# Reading the interface between a minibinder and FabZ

The target was FabZ from Flavobacteriales, with this sequence: MEITLPNSDQSFVGSLIPQKAPFVMVGEVSEYSENHVISGFTIKEDNLFVHEGIFQASGLIEHQAQTVALHTGYKYFLLGKESPTGYIGAIKSFEADALPKLGDQLVTEATILNEMLGVTLVEIITKINDTVIAKSQMKTVVK

The starting design was a 64-residue minibinder: NKNKPKITLAQAIKILKFFKLKLDQVKSKFEKAGMTKDQEASIEDREAKFETIKETLKEFLKNQ

A model of the two together, with the target as the first chain:
């Protein structure tokens, strides 16, 4: 079966990550390479982390973490293998200049900075309309 | 310096409280409807994630 990017098929995107409803915080995989992934996500009223029309920082952290999970999931999809269980081992930094609102379309880019002994250091940048609104660095662990 | 934490104590508390609030709300909803095995697993996974966020924020505070 041929899969092309960008891809926002909910069944396919959901298959790349371990989270299930109502905890899914990514809606599209847009780009993939060995050390890079781009996700898309639209903020909807029924989202778990939306409060009074604003997507809270807790949700934004989840969205960024799930973007990192998309990279692992897509890598193993391309290999034809089951994805290993990955965990966020640490959030090294997190900064949000603004929180998304209803209807905003998030574009999030994760870049693998270093990978050693099953630990991956990743830099994550979230944009709305090409304006950076949040940045983080995370360490992920595969068991 | 880009490696320094950018989260204040107040912001860290807000993030933890809101995450926990939403997790507890979903758990309560699942319990009232009769929690399935998949829902139990999802809640356990999210509780583990909450603990990771909590430990990360504790490290930010130690570095102040």
């Amino acid at each position: 079966m041929e899969i092309t990017l960008p891809n926002s098929d909910q069944s396919f995107v959901g298959s790349l990550i371990p989270q299930k409803a109502p905890f899914v915080m990514v809606g599209e995989v847009s780009e993939y390479s060995e050390n890079h992934v781009i996700s898309g996500f639209t903020i909807k009223e029924d989202n778990l982390f939306v409060h009074e029309g604003i997507f809270q920082a807790s949700g934004l952290i989840e969205h960024q973490a799930q973007t990192v999970a998309l990279h692992t999931g897509y890598k193993y999809f391309l290999l034809g293998k089951e994805s290993p269980t990955g965990y966020i081992g640490a959030i090294k930094s997190f900064e949000a200049d603004a929180l998304p609102k209803l209807g905003d379309q998030l574009v999030t880019e994760a870049t693998i900075l270093n990978e050693m002994l099953g630990v991956t250091l990743v830099e994550i940048i979230t944009k709305i309309n090409d304006t950076v609104i949040a940045k983080s660095q995370m360490k992920t662990v595969v068991k | 310096n880009k490696n320094k934490p950018k989260i204040t104590l107040a912001q860290a508390i807000k993030i933890l409280k809101f995450f926990k609030l939403k997790l507890d709300q979903v758990k309560s909803k699942f319990e009232k409807a009769g929690m399935t095995k998949d829902q139990e697993a999802s809640i356990e996974d999210r509780e583990a994630k909450f603990e990771t966020i909590k430990e990360t924020l504790k490290e930010f505070l130690k570095n102040q």

The site on FabZ included loop residues P22, F23, L48 and F49, helical residues A57, S58, I61 and E62, and a strand running from Y87 to E95. The binder's first helix lay against the loops and the helical patch, while its second ran from target F23 past E62 to the strand.

All structures and binding outcomes described here came from computation, and none was measured. Each variant carried one edit to the parent sequence, meaning the best design up to that point, and an edit was carried forward only if it improved on that parent.

## The second helix beside target F23 and E62

The first variant, I43W, sent computed binding sharply down. In the starting design, binder I43 rested against the ring of target F23. With tryptophan there, the binder could not be placed with confidence, so no new contacts could be read. The much larger side chain may not have fitted beside this loop.

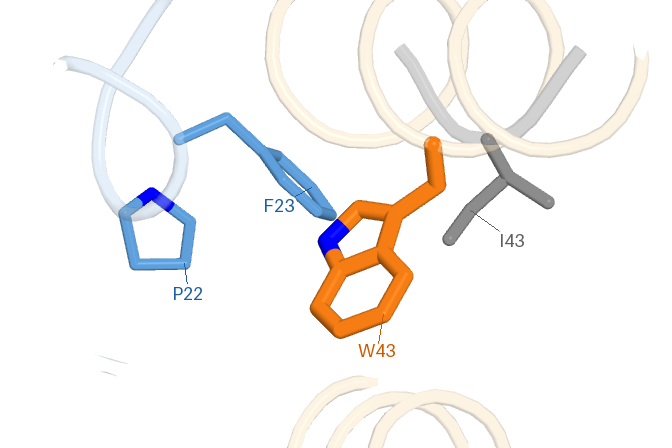
The I43W edit near target P22 and F23, with the old side chain in gray, the new one in orange and target residues in blue. In every panel, a dashed line is a polar contact in that particular model; the text counts only contacts that most of the models share.

K49H raised predicted affinity greatly, and this variant became the parent sequence. The lysine had formed a salt bridge with target E62. Histidine met E62 through a hydrogen bond and also lay against target I88, as binder I53 now did too. A compact ring with polar nitrogens probably suited a spot bordered by both an acid and a hydrophobic side chain.

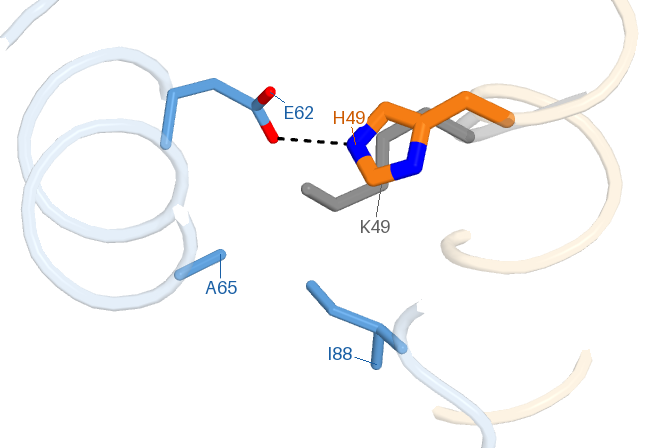
The K49H edit with target E62, A65 and I88.

R46M left computed binding about level, so arginine stayed. Binder R46 had touched target Q19 and F23 and paired its charge with E62. Methionine gave up the salt bridge but nestled against target F23, F49 and E62. Elsewhere the binder gained contacts with target K20 and P22, while its F19 lost touch with E62. These gains and losses may have cancelled.

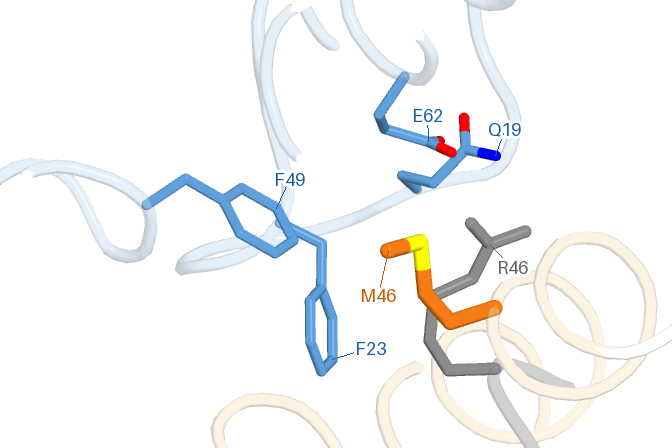
The R46M edit among target Q19, F23, F49 and E62.

## The first helix on the helical patch and loops

I15V was strongly disfavored by the calculation. Binder I15 had fitted against target A57, S58 and I61, with a backbone hydrogen bond to S58. Valine, one carbon smaller, kept everything except the A57 contact. So large a cost from so small a change suggested that this spot needed to be filled closely.

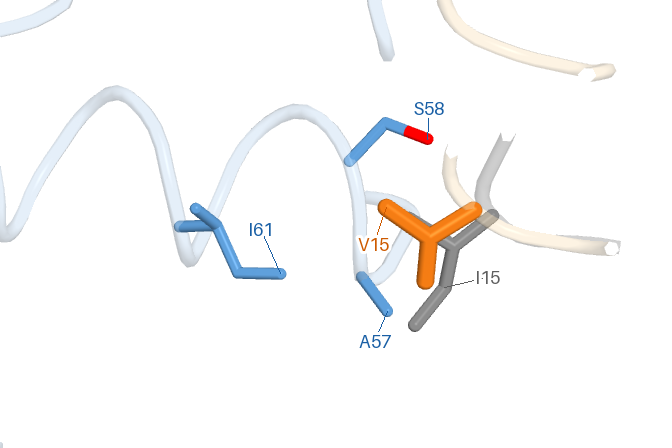
The I15V edit beside target A57, S58 and I61.

With K22F, predicted affinity fell steeply. Lysine has a long hydrocarbon stem beneath its charge, and binder K22 had lain against target L48 and F49. Phenylalanine touched the same pair, but binder I15 lost its hydrogen bond to target S58, and binder F18 lost contact with target F49. The rigid ring may have nudged the helix out of place.

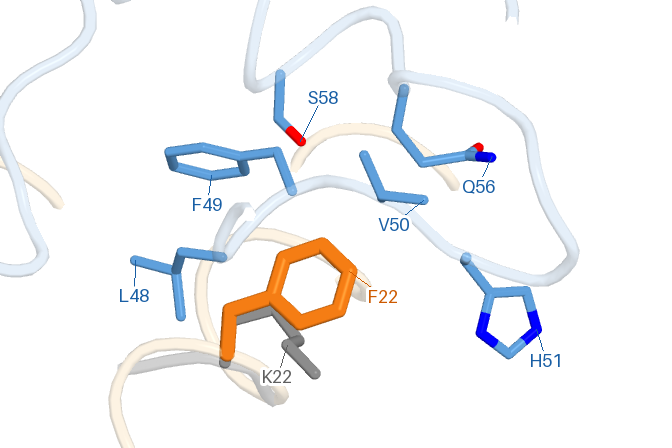
The K22F edit with target L48, F49, V50, H51, Q56 and S58.

K22I, at the same position, had a negative predicted effect, though a less severe one. Isoleucine met target L48 and F49 as lysine had, so the contacts did not explain the drop. Lysine's flexibility or charge may have mattered.

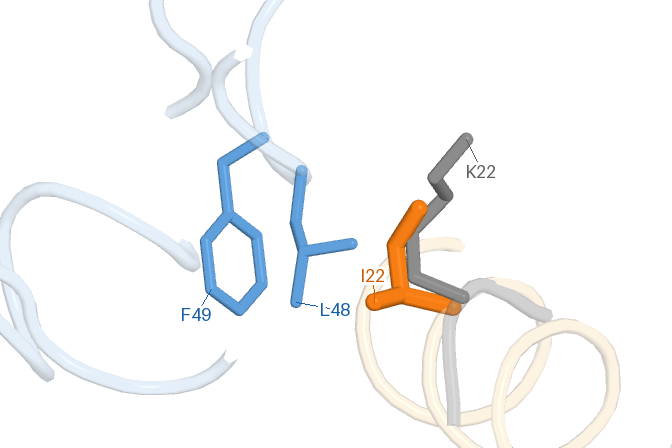
The K22I edit against target L48 and F49.

I15T was predicted to be very damaging. The isoleucine had contacted target A57, S58 and I61, whereas the variant yielded no reliable bound arrangement. Threonine is about the size of valine and carries a hydroxyl, so it probably both underfilled the spot and brought a polar group onto a largely nonpolar surface.

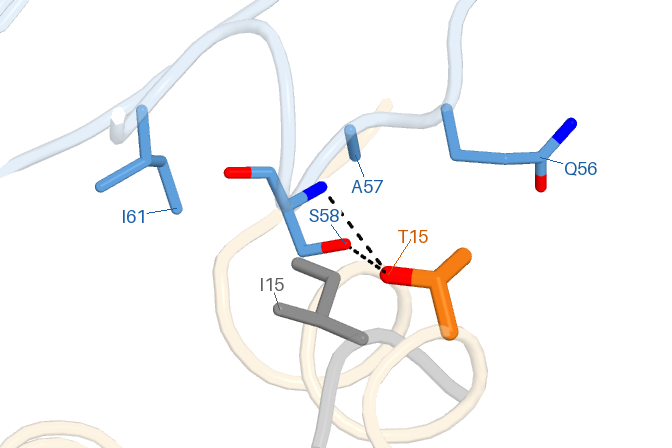
The I15T edit near target Q56, A57, S58 and I61.

Computed binding went far down with V26F. Binder V26 had sat among target P22, F23 and L48, and with phenylalanine the binder's placement became uncertain. A plausible reading was that the space between these loop residues could hold a small branched side chain but not an aromatic ring.

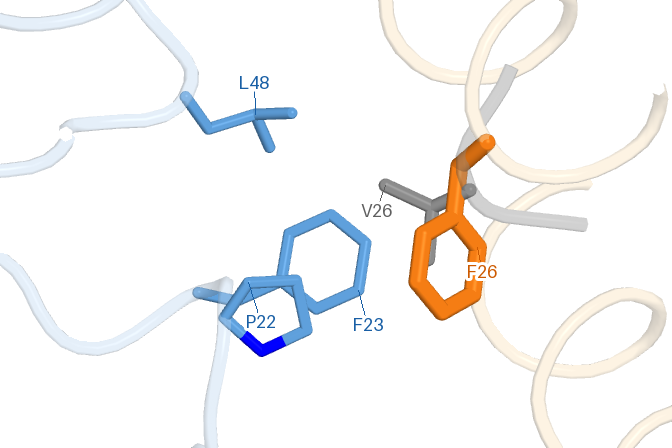
The V26F edit among target P22, F23 and L48.

I15Y brought a large fall in predicted affinity. No dependable model of the complex emerged to show what replaced the isoleucine's contacts with target A57, S58 and I61. Tyrosine was probably too bulky. With smaller, more polar and larger replacements all disfavored, binder position 15 appeared to need a close hydrophobic fit.

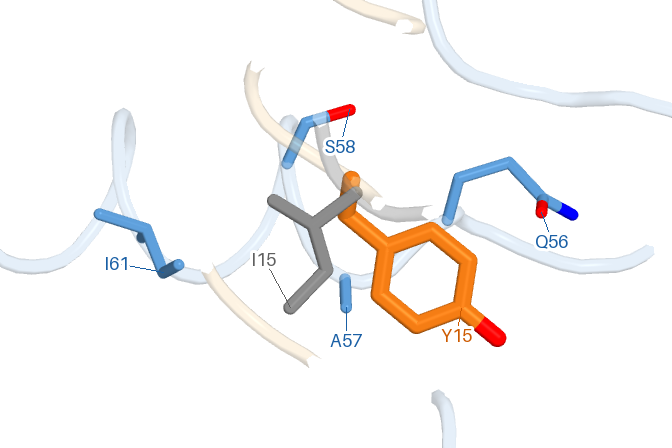
The I15Y edit beside target Q56, A57, S58 and I61.

## The second helix at target I91

The calculation heavily disfavored T56Y. Binder T56 had touched target A90 and I91 and made a hydrogen bond to the I91 backbone. Tyrosine reached farther along the strand, contacting target I91, K92 and S93 and bonding to the backbone of F94. Meanwhile, binder I53 lost target I88, and binder F60 lost target K92 and S93. The long side chain seemed to make its contacts at its neighbors' expense.

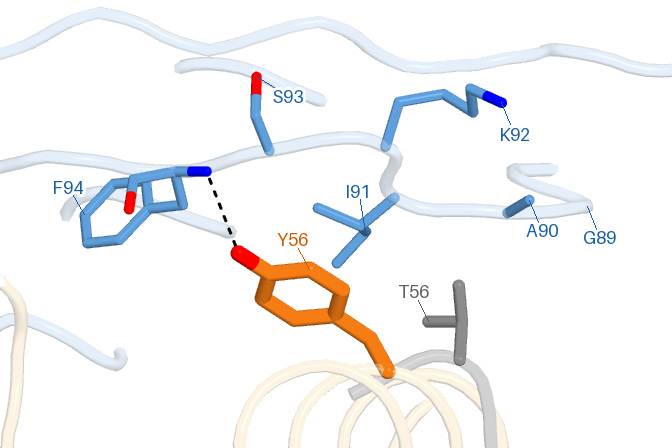
The T56Y edit along target G89, A90, I91, K92, S93 and F94.

## Around the target loops and E62

For K22W, the predicted effect was strongly negative. Where lysine had touched target L48 and F49, tryptophan also reached F23, M25 and E62, and new contacts appeared elsewhere. However, binder F18, V26 and H49 lost their packing against target F49, L48 and E62, respectively. As with phenylalanine at this position, a large ring apparently disturbed the surrounding fit, and touching more of the target did not compensate.

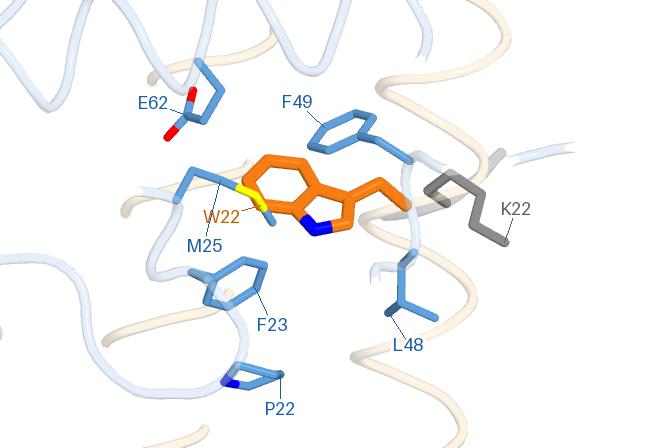
The K22W edit with target P22, F23, M25, L48, F49 and E62.

F19Q lowered computed binding by a wide margin. Binder F19, on the first helix, had pressed against target F49, S58 and E62. Glutamine still touched F49 and S58 and formed a hydrogen bond to E62, while binder F60 lost contact with target S93. The new bond probably could not repay the loss of a broad aromatic surface and the cost of pulling an amide out of water.

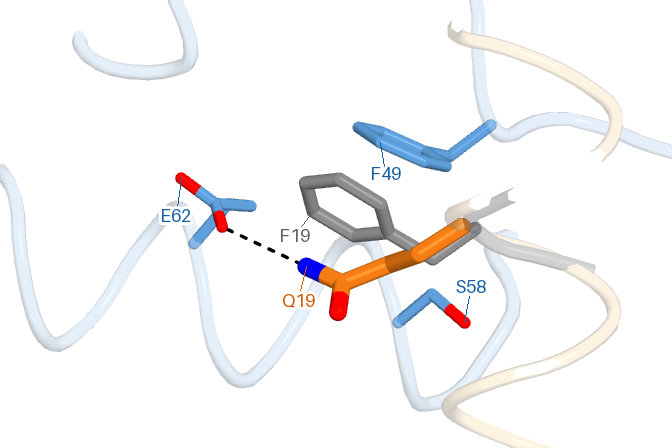
The F19Q edit near target F49, S58 and E62.

Predicted affinity fell with H49M. Methionine kept the histidine's contact with target I88 but neither touched nor bonded to E62. Binder T52 gained a hydrogen bond to the target I88 backbone, while binder I53 and T56 lost contact with target I88 and A90, respectively. This supported the idea that histidine was useful for engaging E62 and I88 together, since lysine and methionine each reached only one.

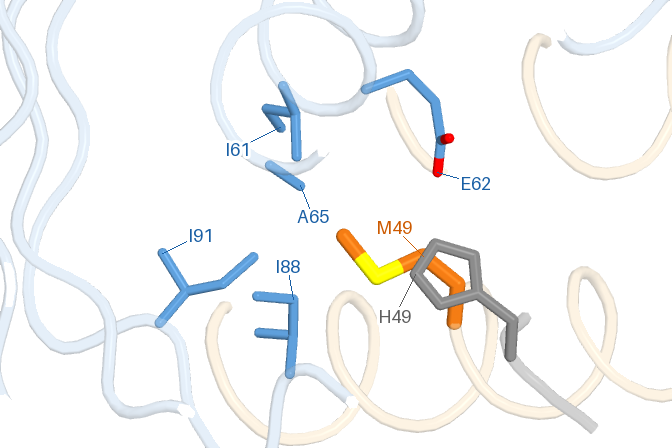
The H49M edit among target I61, E62, A65, I88 and I91.

F18Y was disfavored by the calculation. Binder F18, on the first helix, had lain against target F49, H51 and Q56, and tyrosine kept F49 and Q56 but lost H51. Its added hydroxyl found no hydrogen-bond partner on the target and may have been awkward to accommodate.

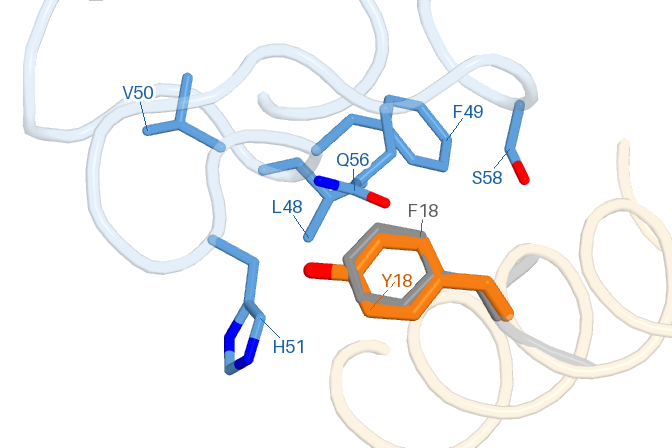
The F18Y edit with target L48, F49, V50, H51, Q56 and S58.

F30I was predicted to be highly damaging. Binder F30, also on the first helix, had only grazed target A21 and P22, and isoleucine made no consistent contact. So little contact hardly explained so large a loss. The ring may instead have supported the binder's own fold.

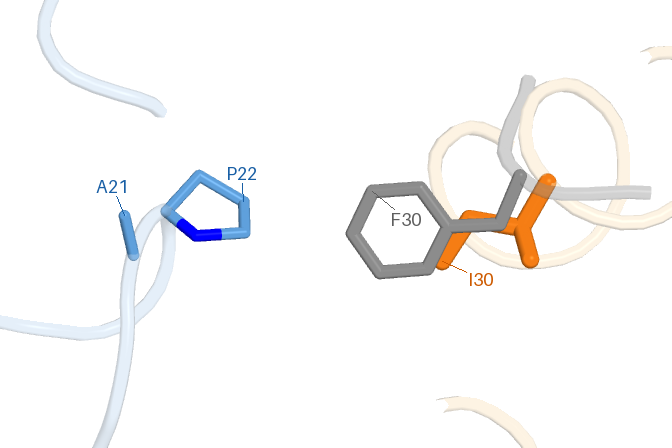
The F30I edit near target A21 and P22.

F18I was predicted to be tolerated, with no clear gain, so the parent sequence kept phenylalanine. Isoleucine gave up target F49 and H51, retained Q56 and added S58. An aromatic ring thus seemed dispensable here, and tyrosine's penalty more likely came from its hydroxyl or extra length than from losing H51.

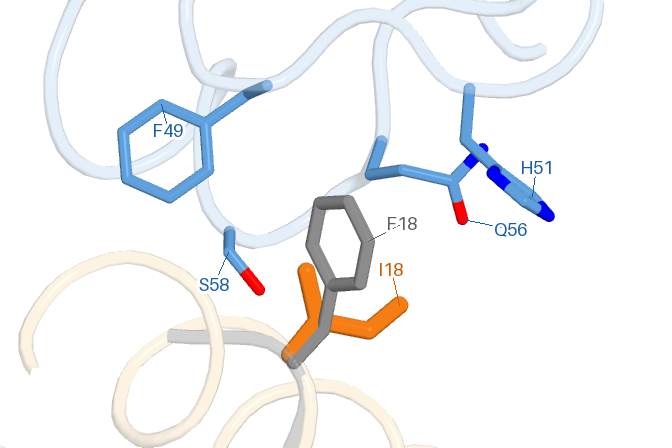
The F18I edit beside target F49, H51, Q56 and S58.

## The target strand near K92 and S93

With F60I, computed binding went up, and the edit entered the parent sequence. Binder F60, on the second helix, had rested on target K92 and S93. Isoleucine kept both and added target I91, while binder I15 gained a contact with target F94. The smaller, branched side chain may have let the binder settle more closely against the strand.

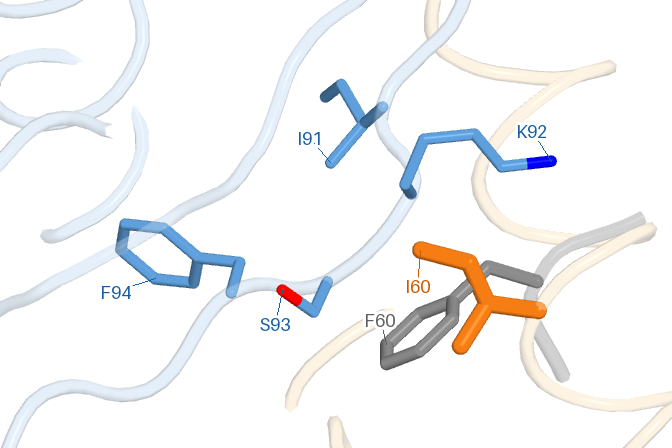
The F60I edit along target I91, K92, S93 and F94.

## The whole interface

The best design combined K49H and F60I, and its predicted affinity was far above that of the start. Its sequence was: NKNKPKITLAQAIKILKFFKLKLDQVKSKFEKAGMTKDQEASIEDREAHFETIKETLKEILKNQ

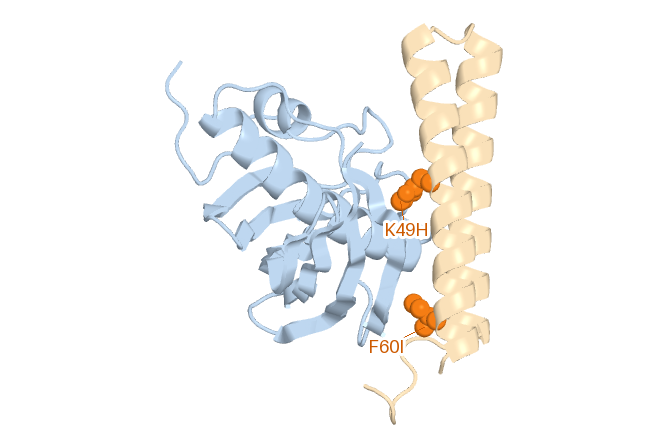
The whole final complex, with the target in pale blue, the binder in pale orange and the side chains changed by K49H and F60I as orange spheres.

On the binder's first helix, the predictions favored closely fitted hydrophobic side chains: isoleucine at 15 against target A57 and I61, phenylalanine at 19 against target F49, and valine at 26 among the loops. They also favored keeping a flexible lysine at 22 and phenylalanine at 30, while position 18 accepted either phenylalanine or isoleucine.

On the second helix, they favored histidine at 49 to span target E62 and I88, a small threonine at 56 to bond with the target strand's backbone, and isoleucine at 60 to pack on that strand. Arginine and methionine served about equally at 46. The calculation disfavored bulky aromatics at binder positions 15, 22, 26, 43 and 56, a shorter side chain at 15, and the polar replacements tried at 15, 18 and 19.